Side-chain recognition between a minibinder and an antibiotic biosynthesis monooxygenase

The target is an antibiotic biosynthesis monooxygenase from Bacteroidota, possibly a single domain of the full protein.

Target sequence: MIVRIVKMKFKEEHSSRFIEIYKTVKPFILKCKGCIAVNLLIDVNDSRVMSTISEWETENDLNQYRDSELFGITWSEVKQLFEDKPQANSYNKLESSL

The binder is a helical protein of 76 residues.

Starting sequence: QLKNMSRREAMKIAMEVYKAMQNTKNEKLKKKAKKLAEEFFDAYQEDREQSTEETKKELQELAEKLLAILPKLRAQ

The predicted pose of the binder on its target:
Amino acid sequence: MIVRIVKMKFKEEHSSRFIEIYKTVKPFILKCKGCIAVNLLIDVNDSRVMSTISEWETENDLNQYRDSELFGITWSEVKQLFEDKPQANSYNKLESSL
Amino acid sequence: QLKNMSRREAMKIAMEVYKAMQNTKNEKLKKKAKKLAEEFFDAYQEDREQSTEETKKELQELAEKLLAILPKLRAQ
């Protein structure tokens, strides 16, 4: 099981736009092969700072999503909203169950 | 008519439908659009995996149905 965390910081005027994009895209991401979960977290101290946490059965499933038209369309819209370069990392989940 | 629509163009249409249905007050139309978008996404995944003439045709037919429902969603 793979967990991917993407930390983003948005321009102040664009934070609500990202949330709208996320709401549109989440149902499609959840239907991707191997997608277990997708959640959006908003920093308690700075609402311009948000993280997506996604869970995938395999790294290949994550990579297939990241290579998809769904991802490409989403990214082309979202990249204009950032104040800073996002930080993304993938992790093996140590305590995953069956 | 069945003009070749790219997989990317088809996905953009489905995303526009999903966005528009979130703002509609017609619950019957919203449920219809949601079901159609779900059928589209299943066909989309199959076309990504297989990429045959049959999967491309099915995807385009569903994208055309999504295009047809989009103005109805925006009018509500």

Every structure and outcome here is a computed prediction, and no binding has been measured.

The site spans two helical stretches of the target and their adjoining loops. Target F28, L70 and I73 form a hydrophobic patch, with K31 on one flank and E69 on the other. The binder lays M11, M15, Y18 and F41 on the patch and reaches E69 with R7, Y44 and R48. Each trial swaps binder residues in the parent, the best design so far.

In trial 1, the binder is altered by K19N/F41Y, and its predicted grip on the target loosens. N19 trades a like-charge approach to target R17 for a hydrogen bond to target T24. Y41 bonds to the backbone of target F28 but gives up the phenylalanine's packing on target C32 and L70. This trial alone cannot apportion the loss.

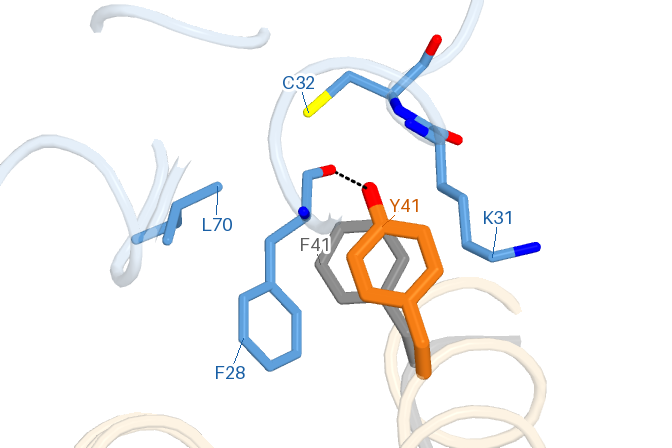
F41Y beside target F28, K31, C32 and L70, with the old side chain gray, the new one orange and target residues blue. Dashes in these pictures mark polar contacts in a single prediction; the text counts only contacts that most of the models share.

With Y44F in trial 2, predicted affinity falls sharply. The tyrosine hydrogen-bonds to target E69 and to the backbone of target E69 and L70, whereas phenylalanine only packs against E69. The two differ by one hydroxyl, which suggests that these bonds anchor the interface.

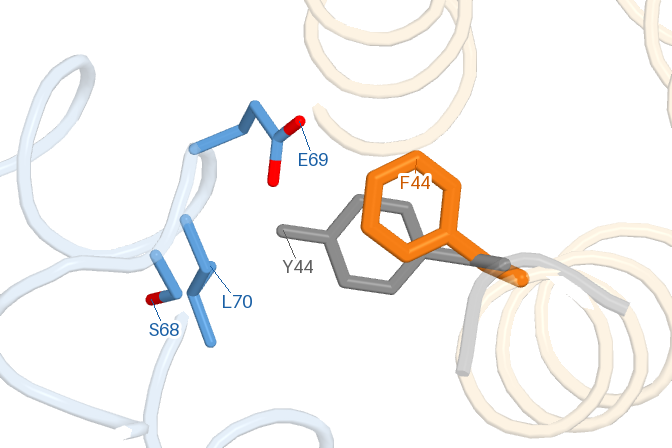
Y44F with target S68, E69 and L70.

The E38D/E49A variant of trial 3 is expected to bind more strongly, and becomes the parent. Both old and new residues at 38 only graze target K31, and A49 drops a marginal contact with target K33. Binder M11 now reaches target F28, which may help, but neither swap can be credited separately.

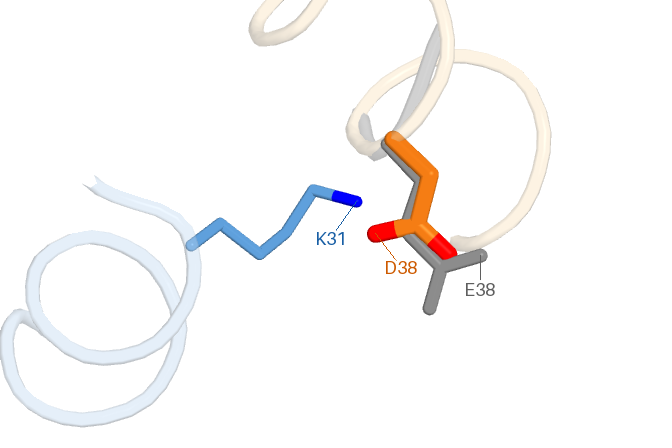
E38D with target K31.

In trial 4, the prediction for R8N is no change, and the parent stays. Asparagine rests against target E69 and I73 just as arginine does, so this position appears to need neither length nor charge.

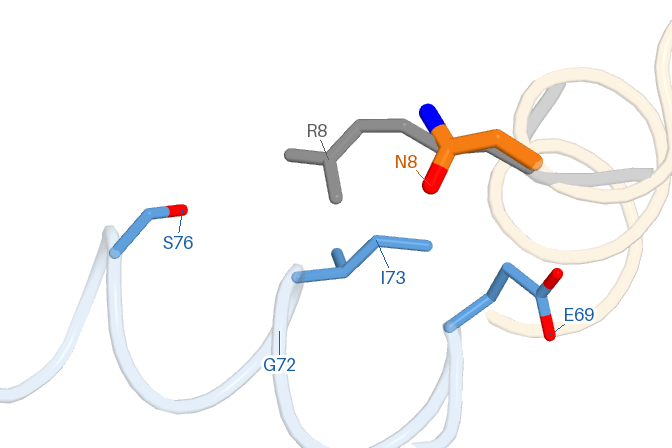
R8N with target E69, G72, I73 and S76.

Trial 5 makes F41Y alone, which reduces predicted binding. Tyrosine again bonds to the backbone of target F28 and loses target C32 and L70. The hydroxyl probably displaces the ring from a snug nonpolar seat, and this swap could account for the loss in trial 1.

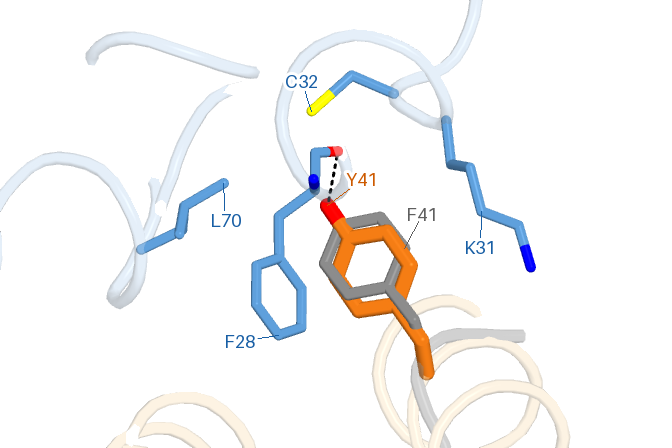
F41Y with target F28, K31, C32 and L70.

Modelled affinity after R7L, in trial 6, is greatly reduced. Leucine still touches target E69 but cannot form the arginine's salt bridge, and binder Y44 loses its bond to the backbone of target L70. A purely nonpolar side chain seems a poor neighbor for this carboxylate.

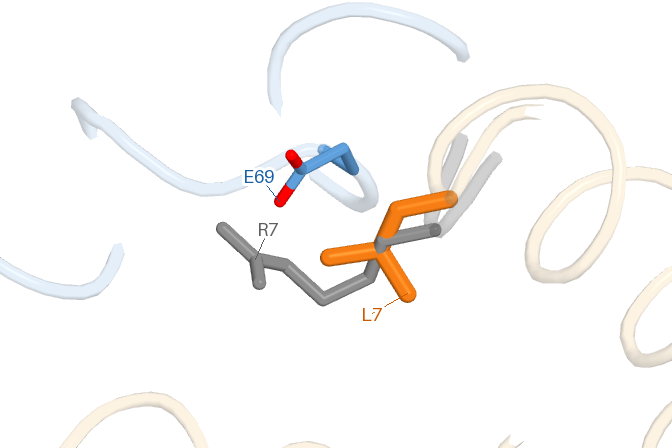
R7L with target E69.

Trial 7 introduces M11L, and the computed grip slackens. Methionine spans target F28, L70 and I73, while leucine keeps the latter two and exchanges F28 for target E69. The shorter, branched chain probably fits the patch less well.

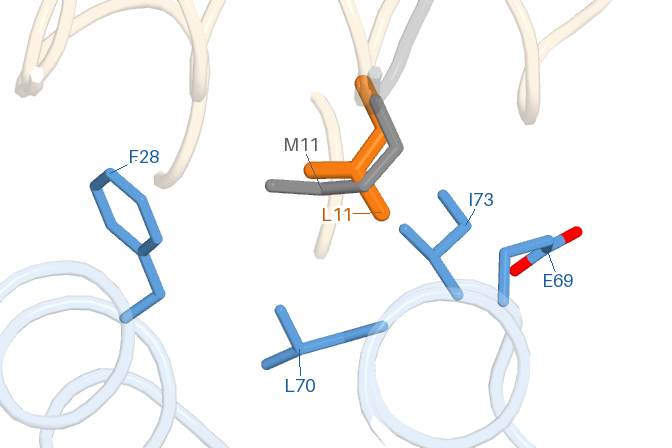
M11L with target F28, E69, L70 and I73.

With Y44A in trial 8, predicted affinity drops steeply. Alanine makes no lasting contact, so both the packing on target E69 and the hydrogen bonds disappear. The two swaps at 44 share the loss of the hydroxyl, supporting its role as an anchor.

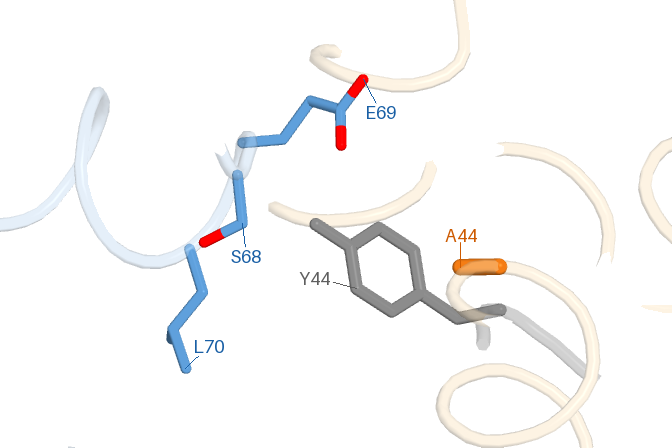
Y44A with target S68, E69 and L70.

The A37T variant of trial 9 should, by prediction, bind more strongly, and it is carried forward. Alanine only brushes target F28, and threonine has no persistent contact with the target. The contacts do not explain the gain.

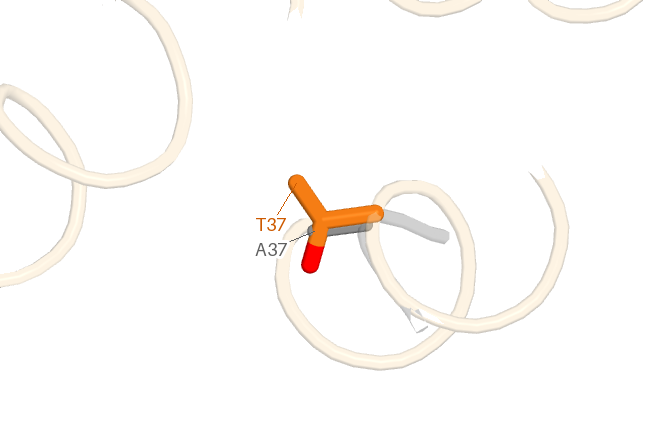
A37T, with no target residue close enough to be drawn.

The prediction for R7N/Y18N in trial 10 is no change, so the parent is retained. N7 touches target E69 without a salt bridge, and binder R48 loses its own bridge to that residue. N18 keeps the tyrosine's contact with target F28, lets go of target P27, and bonds to the backbone of target T24 instead of packing there. Either a polar residue suffices at 7 where leucine does not, or the swap at 18 offsets a loss.

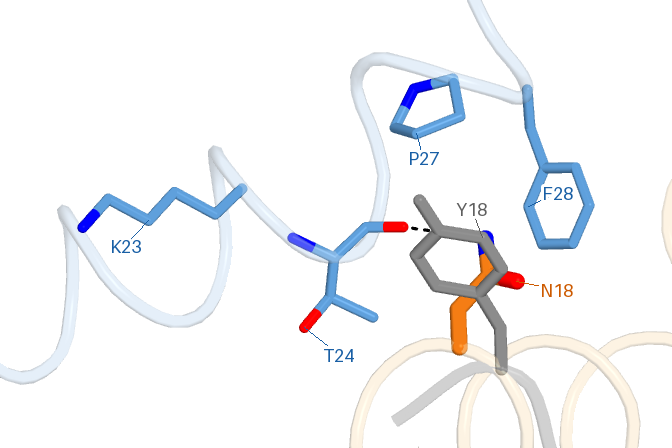
Y18N with target K23, T24, P27 and F28.

In trial 11, Q45N reduces modelled binding. Glutamine hydrogen-bonds to the backbone of target K31 and K33, but asparagine, one methylene shorter, reaches only K31. Binder D42 also loses its salt bridge to that lysine. Reach seems to matter along this edge.

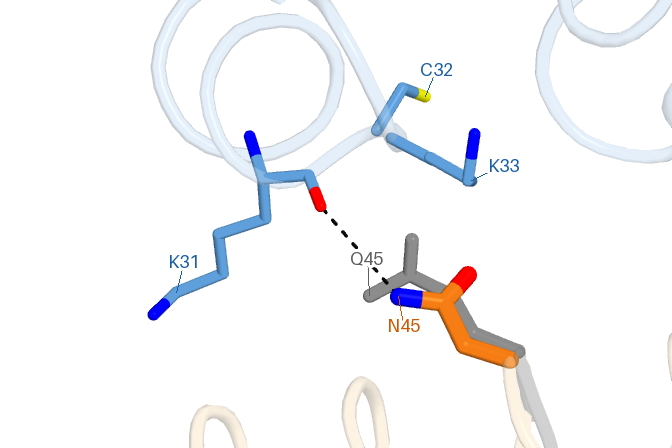
Q45N with target K31, C32 and K33.

Predicted affinity after K19R, in trial 12, is unchanged, and the swap is not kept. Lysine lies near the like charge of target R17, whereas arginine leans on target T24 and pairs with target E77. An exposed salt bridge often gains little over contact with water, which may be the case here.

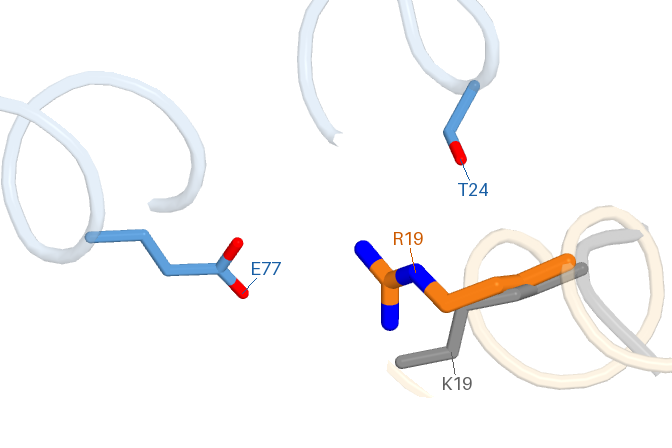
K19R with target T24 and E77.

In trial 13, the binder is altered by Y18Q. Its predicted grip tightens, and the variant becomes the parent. Glutamine preserves the tyrosine's packing on target T24, P27 and F28, and binder Q22 gains a bond to the backbone of target K23. The slimmer side chain may let the helix settle closer.

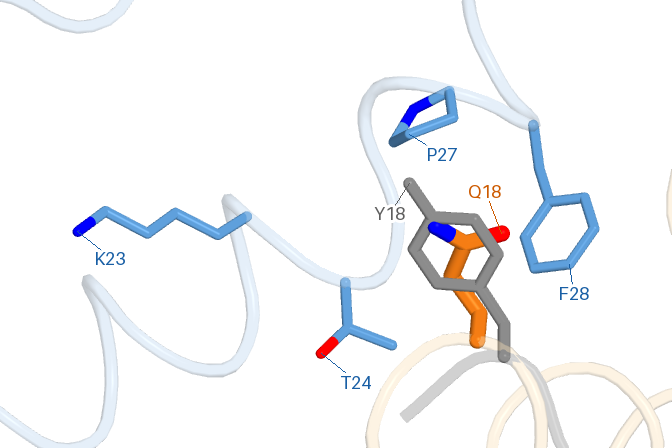
Y18Q with target K23, T24, P27 and F28.

With M15L/K56R in trial 14, computed affinity stays where it was, as does the parent. Leucine covers target F28, L70 and I73 as methionine does, and position 56 has no stable contact with either side chain. Leucine appears to be tolerated at 15, at least in this pairing.

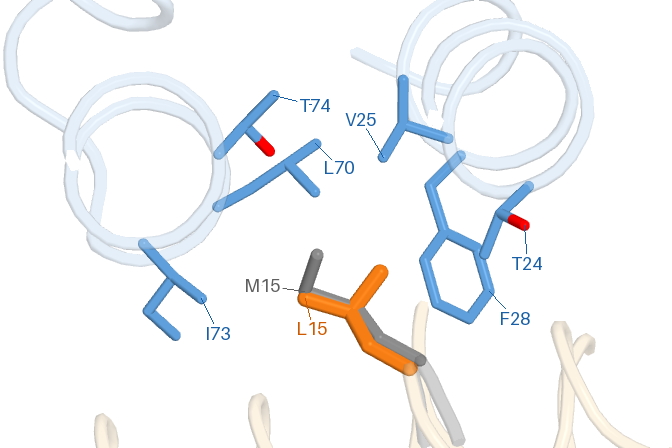
M15L with target T24, V25, F28, L70, I73 and T74.

The Q22L variant of trial 15 is expected to bind on par with the parent, which stands. Leucine gives up the bond to the backbone of target K23 but packs against both that residue and target T24. The added packing may compensate, or the bond may be worth little.

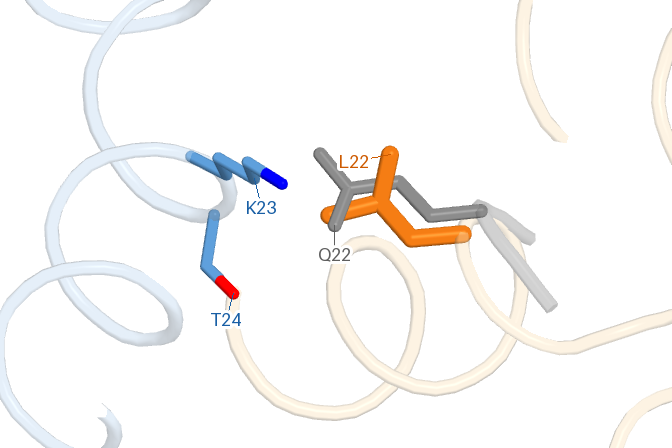
Q22L with target K23 and T24.

The prediction for R48E in trial 16 is a loss. Arginine bonds to the backbone of target Q64, lies against target S68 and forms a salt bridge with target E69. Glutamate replaces all this with a bond to the E69 backbone. Since the bridge vanishes in trial 10 at no net cost, charge repulsion and the other lost contacts probably contribute.

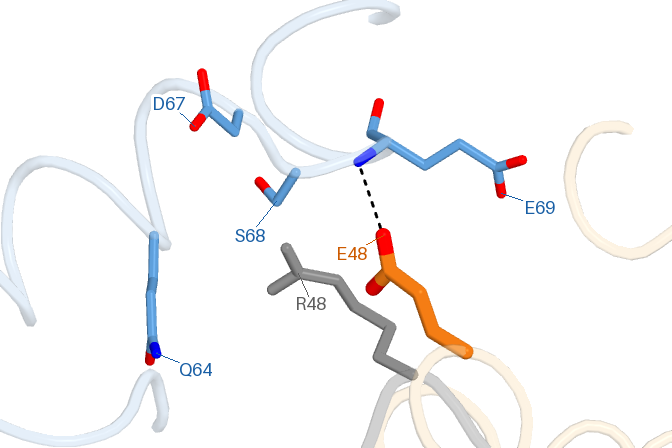
R48E with target Q64, D67, S68 and E69.

In trial 17, E61G does essentially nothing to predicted binding and is not adopted. The position lies on the binder's third helix, and neither residue holds a contact with the target.

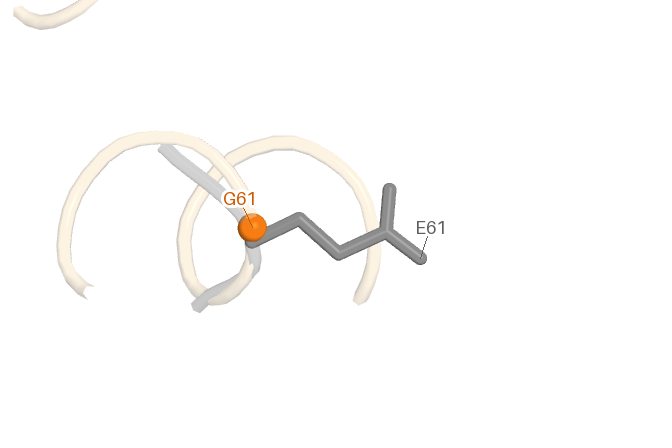
E61G, with no target residue close enough to be drawn.

The best design overall is the parent from trial 13, carrying Y18Q/A37T/E38D/E49A. It is predicted to bind far better than the starting design, and its interface is modelled with confidence.

Final sequence: QLKNMSRREAMKIAMEVQKAMQNTKNEKLKKKAKKLTDEFFDAYQEDRAQSTEETKKELQELAEKLLAILPKLRAQ

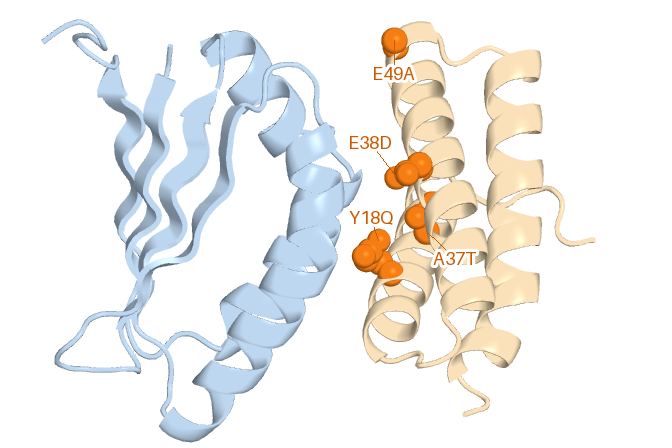
The whole final complex, with the target pale blue, the binder pale orange and side chains that differ from the start as orange spheres.

The predictions favor a binder that covers the hydrophobic patch and surrounds target E69 with polar partners. On the patch, they favor phenylalanine at binder position 41, methionine at 11, and methionine or possibly leucine at 15. Around E69, they favor tyrosine at 44 above all, supported by arginine at 48 and arginine, or perhaps another polar residue, at 7. At the edges, glutamine suits both 18 and 45. Threonine at 37 and the D38/A49 pair are also favored, for less evident reasons, while positions 8, 19, 22 and 61 tolerate the swaps tried singly.

The predictions argue against removing the hydroxyl at 44 or adding one at 41, placing leucine at 7 or 11, shortening 45, and setting a negative charge at 48 beside target E69.